# Annotated Walk-Through: A Three-Helix Minibinder on a Bacterial Cold-Shock Domain

The target was a bacterial cold-shock domain (CSD) protein, a small β-barrel of a family known for binding single-stranded nucleic acids through exposed aromatic residues.

Target sequence: MKGQVKWFNNEKGYGFIHCDNLSDIFVHYSVIKKDGYRSLNEGDIVSFRLIETSKGLQAKDVETLNLTTV

The binder was an 80-residue bundle of three helices.

Starting design: NEEEERFFRRFRRLQPKVVRLIRERLARRPGGNPSDVERKVQEIMRQAMSIFAFLLDITGDPEEAERRFEDVIEDLVENL

This is the structural model for those sequences.
Amino acid sequence: MKGQVKWFNNEKGYGFIHCDNLSDIFVHYSVIKKDGYRSLNEGDIVSFRLIETSKGLQAKDVETLNLTTV
Amino acid sequence: NEEEERFFRRFRRLQPKVVRLIRERLARRPGGNPSDVERKVQEIMRQAMSIFAFLLDITGDPEEAERRFEDVIEDLVENL
Repeated sequence: MKGQVKWFNNEKGYGFIHCDNLSDIFVHYSVIKKDGYRSLNEGDIVSFRLIETSKGLQAKDVETLNLTTV
Repeated sequence: NEEEERFFRRFRRLQPKVVRLIRERLARRPGGNPSDVERKVQEIMRQAMSIFAFLLDITGDPEEAERRFEDVIEDLVENL
């Protein structure tokens, strides 16, 4: 799935992803796929795997999509 | 099952604080009618449940998960 980082606090290591037609999804740094720094920036486009549980939605394998030009 | 019953029992004890924080935050904003506030409370409560479930899983410690949950919920509410 794709979403956009709503906000992410790099000091605390968590934030939220906005997805169309879904409630915002909590993201902890431990589910971010990165070698080295596990961080996100507001506005980043991410890909992730959505997991439906009896306790709500969770994101796994969160990865920033490569935006090589602005 | 027994693990799920324990989860919901713990989460039920946390719900009053979550509701209070949401309502206090929305009271600082102009324009909410009661049905919009109630809808927002229910939406955020579902998010809160998934957060607590995640924190329990990664910490393995209900007391630590509750402490972290409170911090996350305060940030969530402040960013409404």

Every structure and every verdict below is a prediction model's reading of the interface; nothing here was measured at the bench.

In the starting model, helix 2 supplied the centre of the interface. Binder F54 sat among target F26, H28 and V31, with binder I51 against F16 and F26 and binder I58 against H28. Binder M49 and A53 rested on target K55, while the backbone of S50 hydrogen-bonded with the backbone of K55. At one end of the helix, the Q47 side chain lay on target S23 and hydrogen-bonded to the backbone of D24.

Helix 3 covered the aromatic strands. Binder V72 met target Y14 and F26, L76 met F16, and N79 met W7. Binder D75 touched W7 and Y14, hydrogen-bonded to Y14 and formed a salt bridge with K12. Helix 1 added F7 against K55 and a hydrogen bond from E4 to S54.

Each round tested one or more edits on the current lead, which changed only when a variant was predicted to be better.

## Round 1: Q to E at position 47, D to E at position 71, L to Y at position 76

Here the three edits were examined together, and predicted binding was essentially unaffected; the lead stayed. Q47 had held target S23 and the backbone of D24, whereas E47 made only light contact around D24, I25 and F26. On helix 3, E71 settled against target K12, Y76 stayed on F16, and V72 also reached F16. The attraction between E71 and oppositely charged K12 may have offset some of the loss at position 47.

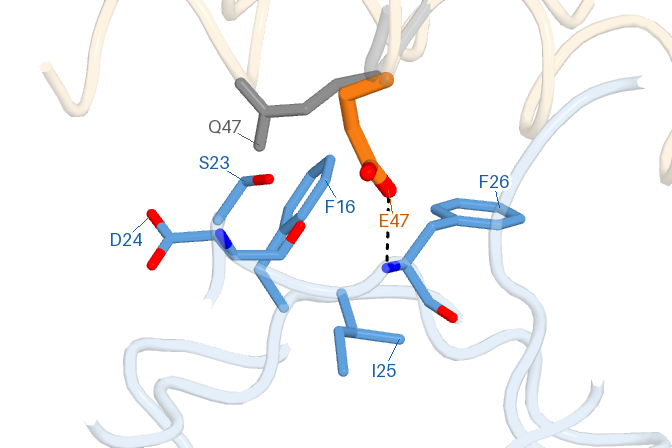
Close-up of Q to E at position 47, with target residues F16, S23, D24, I25 and F26; the old side chain is gray, the new one orange and the target blue. Dashes in these pictures mark polar contacts in a single prediction; the discussion ignores those that don't recur across predictions.

## Round 2: L to Y at position 76

Computationally, the binder carrying this edit bound comparably to the current lead, which was kept. L76 sat on target F16 from helix 3, and Y76 did the same. The backbone of binder D71 also gained a hydrogen bond to target Y14. Both side chains offer a hydrophobic surface to an aromatic neighbour, which probably explains the small difference.

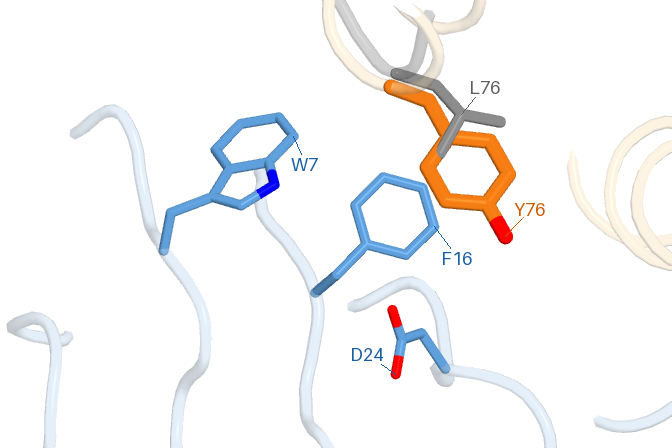
Close-up of L to Y at position 76, with target residues W7, F16 and D24.

## Round 3: F to E at position 8, M to W at position 49, F to W at position 54

The triple variant was scored by the model; verdict, strongly detrimental, so the lead stayed. F8, on helix 1, had only grazed target K55, and E8 lost even that. W49 kept its place on K55 and added a side-chain hydrogen bond to the K55 backbone. W54 kept F26, H28 and V31 and gained Q58. The contacts therefore do not explain so large a predicted drop. Fitting two bulkier side chains may have carried a cost, but the round cannot say which edit was responsible.

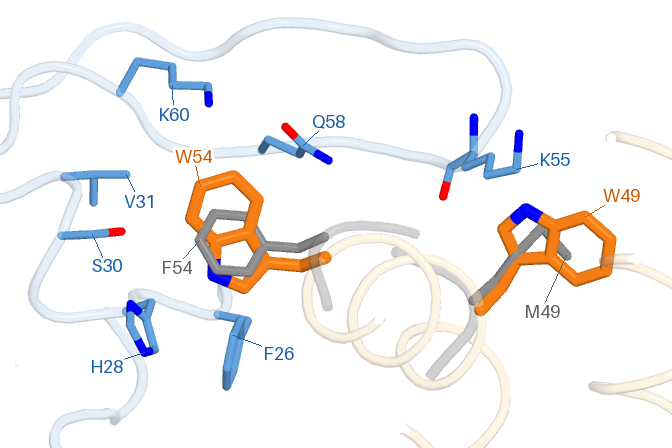
Close-up of F to W at position 54 and M to W at position 49, with target residues F26, H28, S30, V31, K55, Q58 and K60.

## Round 4: A to G at position 53

The variant's predicted grip on the target was no tighter or looser than before, and the lead was unchanged. A53 faced target K55 from helix 2. G53, with no side chain, kept only slight contact with K55 and Q58. Alanine's single methyl group had little to lose, which fits the flat result.

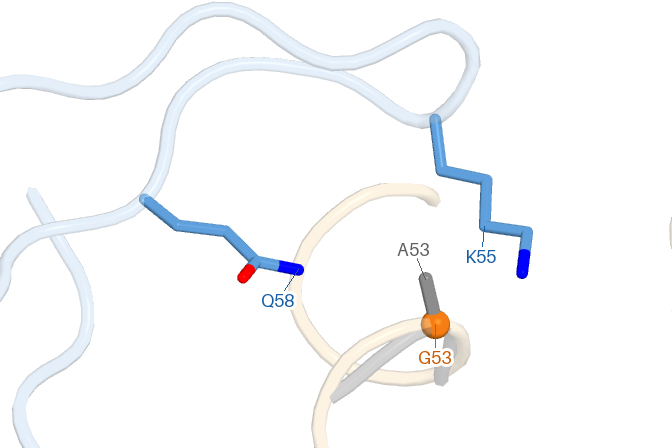
Close-up of A to G at position 53, with target residues K55 and Q58.

## Round 5: Q to D at position 47, S to N at position 50, F to K at position 54

From what the model says, this combination likely diminished binding, and by a large margin; the lead stayed. D47 lost Q47's hold on target S23 and the D24 backbone, leaving faint contact with F16 and D24. N50 gave up the backbone pairing with K55 for a side-chain hydrogen bond to the backbone of L57. K54 kept target F26 but lost H28 and V31. Putting a charged side chain in place of an aromatic one in this hydrophobic spot is a plausible contributor, though the three edits were never separated.

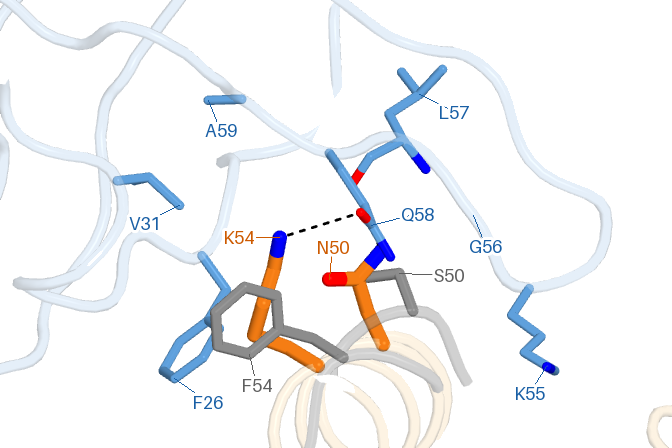
Close-up of F to K at position 54 and S to N at position 50, with target residues F26, V31, K55, G56, L57, Q58 and A59.

## Round 6: D to S at position 75

The variant showed unchanged predicted binding, and the lead was kept. D75 had touched target W7 and Y14, hydrogen-bonded to Y14 and bridged to K12. S75 kept all of this except the salt bridge, since serine carries no charge. Binder D71, one helical turn away, took over the salt bridge to K12, and its backbone hydrogen-bonded to Y14. That substitution of one acid for another probably cushioned the edit.

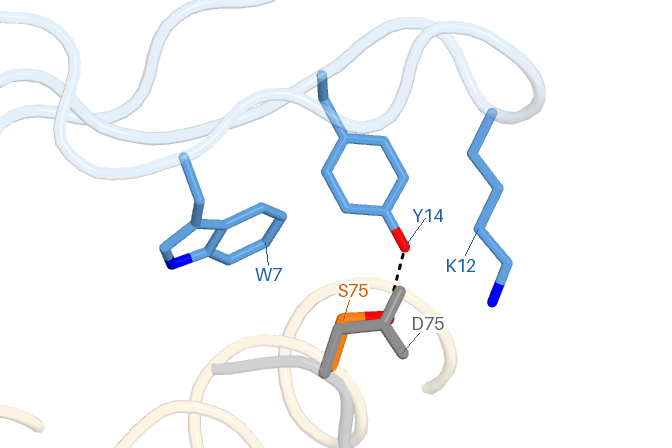
Close-up of D to S at position 75, with target residues W7, K12 and Y14.

## Round 7: M to K at position 49

Here a charged side chain was examined in place of M49, and predicted binding was unaffected by it; the lead stayed. Both M49 and K49 lay against target K55. Two like charges might be expected to repel, yet no penalty appeared. Perhaps the long, flexible lysine kept its charge clear of K55.

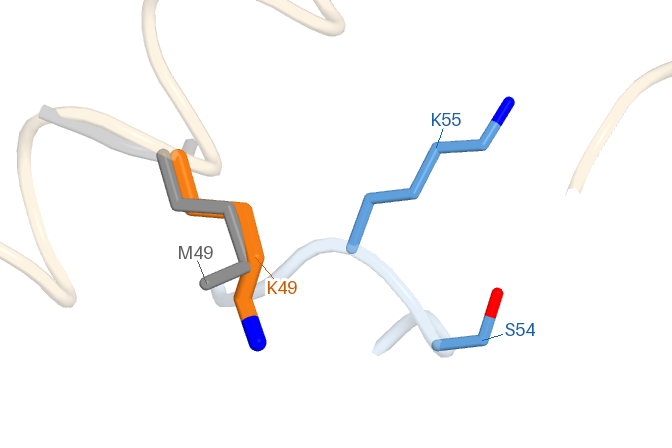
Close-up of M to K at position 49, with target residues S54 and K55.

## Round 8: F to Y at position 7, F to Y at position 54, V to A at position 72

Computationally, the binder with these three edits bound unfavorably compared with the current lead, which was retained. The whole pose shifted. Y7 stayed on target K55, while Y54 kept F26 and H28, lost V31 and picked up Y14. A72 lost V72's contact with F26 and kept only a trace near K12 and Y14. Elsewhere, binder M49 left K55, and Q47 exchanged S23 and the D24 backbone for F16 and the D24 side chain. Alanine's smaller surface may have weakened helix 3's hold, but the edits cannot be told apart.

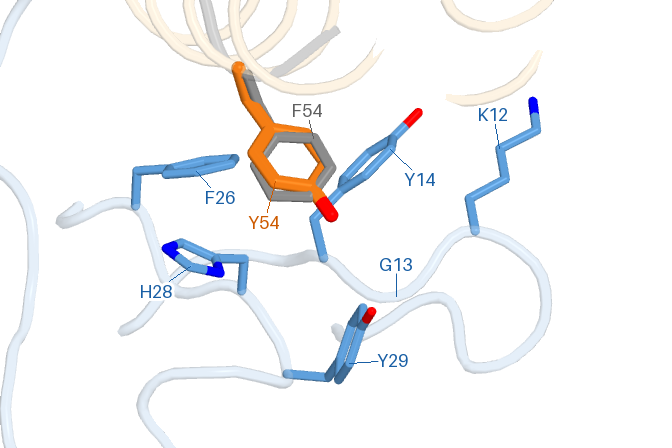
Close-up of F to Y at position 54, the old binder laid onto the new pose, with target residues K12, G13, Y14, F26, H28 and Y29.

## Round 9: M to I at position 49

The variant was scored by the model; verdict, inconsequential, and the lead did not change. I49 rested on target K55 as M49 had, and the backbone of binder S50 gained a hydrogen bond to Q58. One hydrophobic side chain had replaced another, so a flat result is unsurprising.

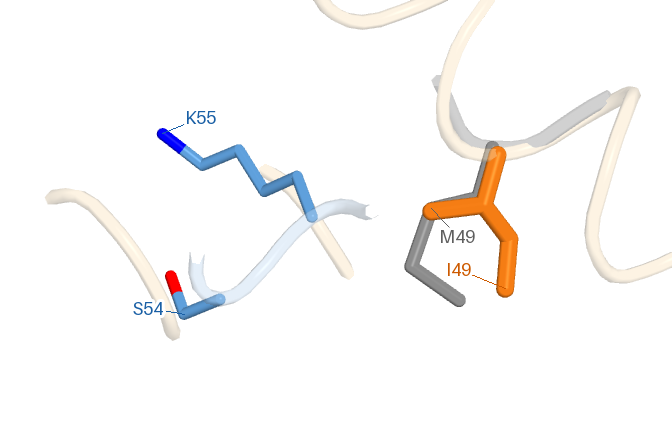
Close-up of M to I at position 49, with target residues S54 and K55.

## Round 10: I to T at position 51

The variant's predicted grip on the target was tighter than before, and it became the current lead, carrying T51 forward. I51 had touched target F16 and F26; the smaller, more polar T51 kept only F26. Binder Q47 moved onto F16 and D24, giving up S23 and its hydrogen bond to the D24 backbone. On helix 1, E3 formed a salt bridge with K55. That pairing of opposite charges may have helped, but the contacts do not settle where the gain came from.

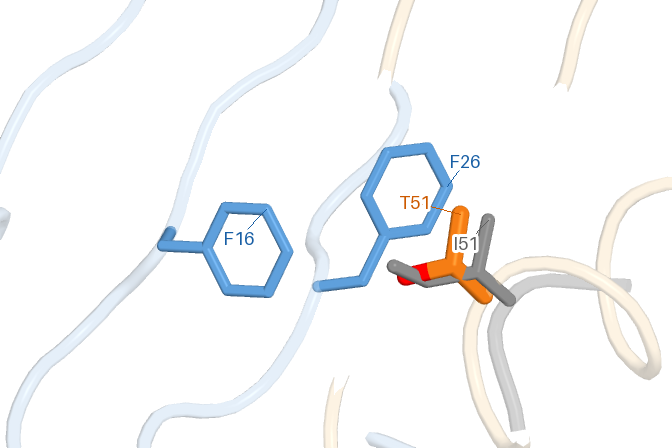
Close-up of I to T at position 51, with target residues F16 and F26.

## Round 11: Q to A at position 47, I to V at position 58, R to K at position 68

From what the model says, these edits together likely had no effect on binding, so the T51 design stayed in the lead. A47 kept only a trace of Q47's contact with target F16 and D24. V58 lost I58's contact with H28, and K68 lost R68's slight touch on the same residue. In partial exchange, the S50 side chain hydrogen-bonded to the L57 backbone and V72 reached F16. These gains may have balanced the losses.

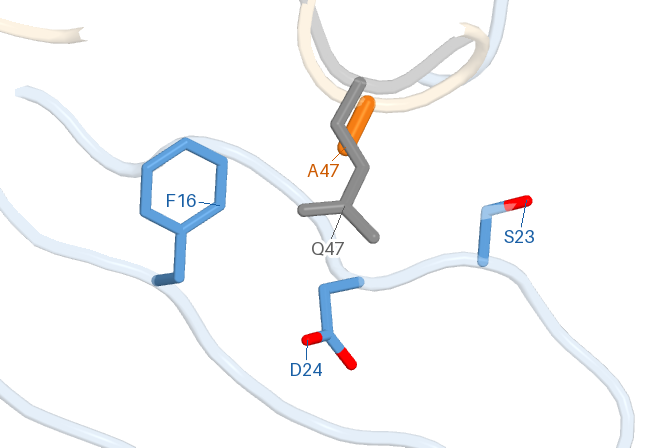
Close-up of Q to A at position 47, with target residues F16, S23 and D24.

## Round 12: D to M at position 71

The variant showed unchanged predicted binding, and the lead was kept. In the lead, D71 contributed a hydrogen bond from its backbone to target Y14. M71 lost that bond and only brushed Y14. The aspartate side chain had no listed role here, which may be why replacing it mattered little.

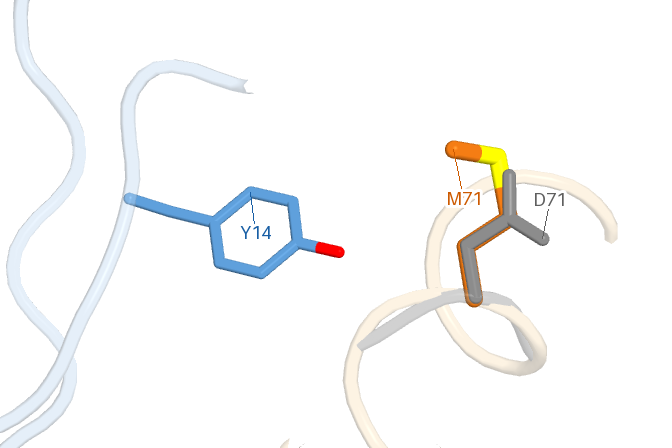
Close-up of D to M at position 71, with target residue Y14.

## Round 13: N to H at position 79

Here a ring was examined in place of the N79 amide, and predicted binding was unaffected; the lead stayed. N79 sat against target W7 near the end of helix 3, and H79 did too. Both are polar side chains able to lie beside an aromatic ring, which is consistent with the result.

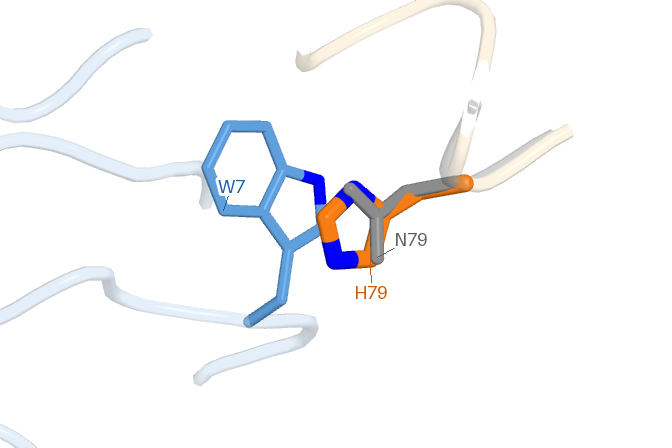
Close-up of N to H at position 79, with target residue W7.

## Round 14: L to Y at position 76

Computationally, the binder with this edit, now tested beside T51, bound comparably to the current lead, which did not change. Y76 stayed on target F16 and added contact and a hydrogen bond with D24. Binder V72 also reached F16, and the S50 side chain hydrogen-bonded to the L57 backbone. Against that, the E3 salt bridge with K55, Q47's contact with D24 and the S50 backbone bond to Q58 all disappeared. The polar gain at D24 was probably cancelled by those losses.

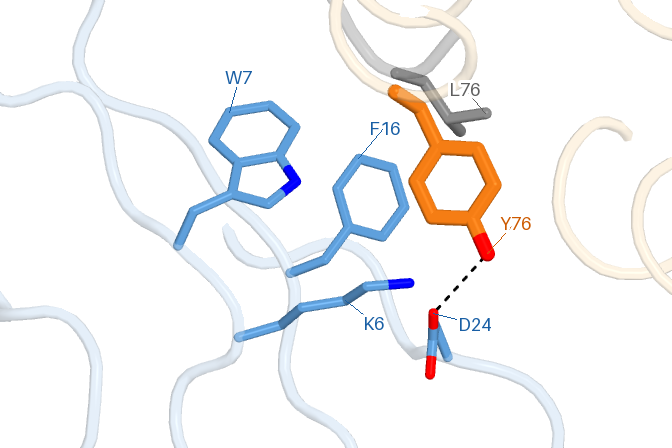
Close-up of L to Y at position 76, with target residues K6, W7, F16 and D24.

## Round 15: F to H at position 7

The variant was scored by the model; verdict, detrimental, and the lead stayed. F7 and H7 both lay against target K55 from helix 1. The E3 salt bridge with K55 and the S50 backbone bond to Q58 were lost, although V72 gained F16. Histidine is more polar than phenylalanine, so it may have made a poorer cover for the lysine's hydrocarbon chain.

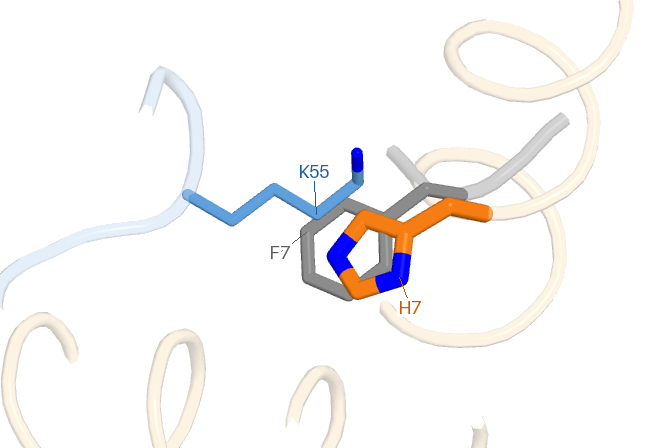
Close-up of F to H at position 7, with target residue K55.

## Round 16: M to R at position 49, S to G at position 50, I to L at position 58

The variant's predicted grip on the target was tighter than before, and all three edits were carried into a new current lead alongside T51. R49 stayed on target K55 and added a side-chain hydrogen bond to the K55 backbone. G50 lost S50's backbone bonds to K55 and Q58, keeping light contact from K55 to Q58. L58 held H28 as I58 had. Arginine's long side chain, rich in hydrogen-bonding groups, may account for part of the gain, but the edits were not tested singly.

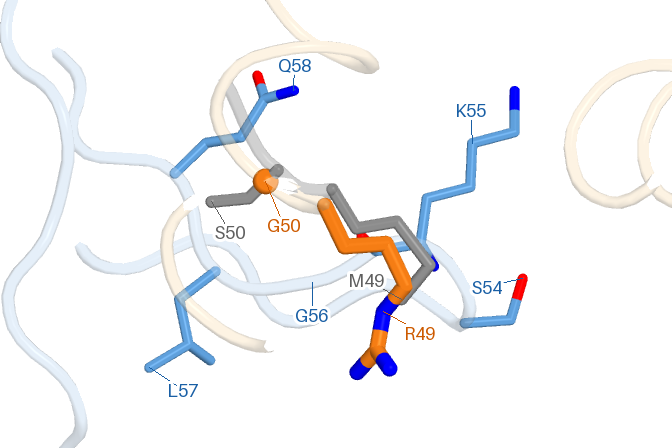
Close-up of S to G at position 50 and M to R at position 49, with target residues S54, K55, G56, L57 and Q58.

## Round 17: F to W at position 8, Q to G at position 47, D to N at position 71

From what the model says, this set likely diminished binding, so the round 16 design remained the lead. W8 and N71 touched the target as faintly as F8 and D71 had. G47 lost Q47's contact with target F16 and D24. R49 let go of K55, and binder L55 left F26, while R46 gained a salt bridge with target E52 and a backbone pairing with L57. Glycine has no side chain to reach F16 or D24, which may have contributed, though the edits came together.

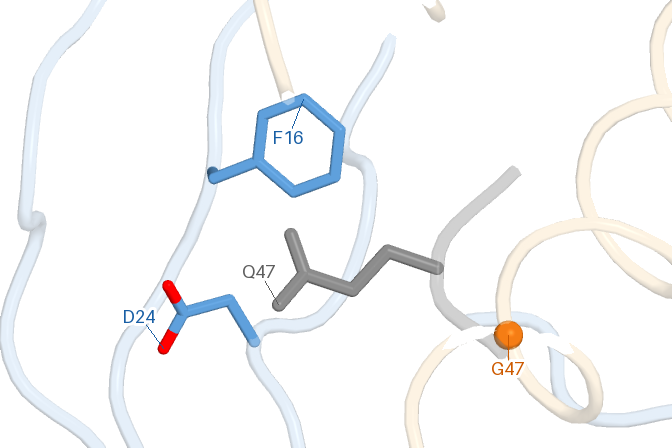
Close-up of Q to G at position 47, with target residues F16 and D24.

## The final design

The best design overall was the round 16 lead, which differed from the start by T51, R49, G50 and L58. It was predicted to bind better than the starting design, in a pose the model held with confidence.

Final design: NEEEERFFRRFRRLQPKVVRLIRERLARRPGGNPSDVERKVQEIMRQARGTFAFLLDLTGDPEEAERRFEDVIEDLVENL

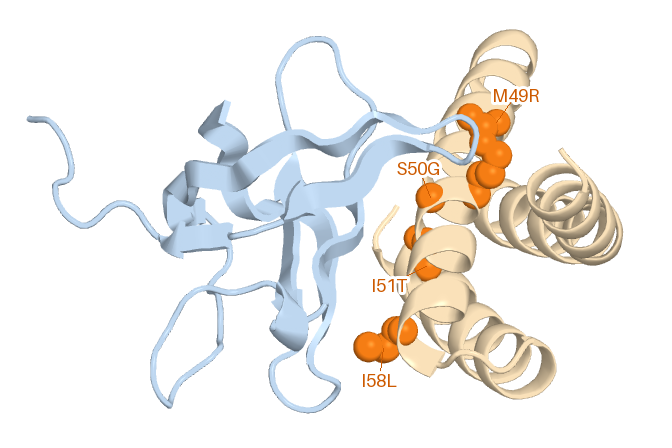
The whole final complex, with the target pale blue, the binder pale orange, and the side chains that differ from the start shown as orange spheres.

## What this target wants from a binder

The predictions favored a hydrophobic centre flanked by polar and charged contacts. Position 54 sat at that centre, against target F26, H28 and V31. Phenylalanine was kept there; tryptophan, lysine and tyrosine all appeared in weaker variants, but always with other edits, so the case for phenylalanine is suggestive. Position 72 seemed to want at least valine's bulk against Y14 and F26, with the same caution.

At position 51, threonine was favored over isoleucine in a clean single edit, a reminder that more hydrophobic contact is not always better. Position 76 accepted leucine or tyrosine against F16, and position 58 suited an aliphatic side chain near H28.

Around target K55, phenylalanine was favored over histidine at position 7. Position 49 tolerated methionine, lysine or isoleucine, and arginine there belonged to the best design, though its own share is unknown. Glycine at position 50 came with the same set.

Near target K12, an acid at position 75 made a salt bridge, yet serine served about as well while D71 could step in. Position 47 gave mixed results: glutamate and alanine were tolerated within their sets, while aspartate and glycine appeared in weaker ones.

What the predictions advise avoiding is a charge in the aromatic centre, and stacking several edits at once when the aim is to learn which one mattered.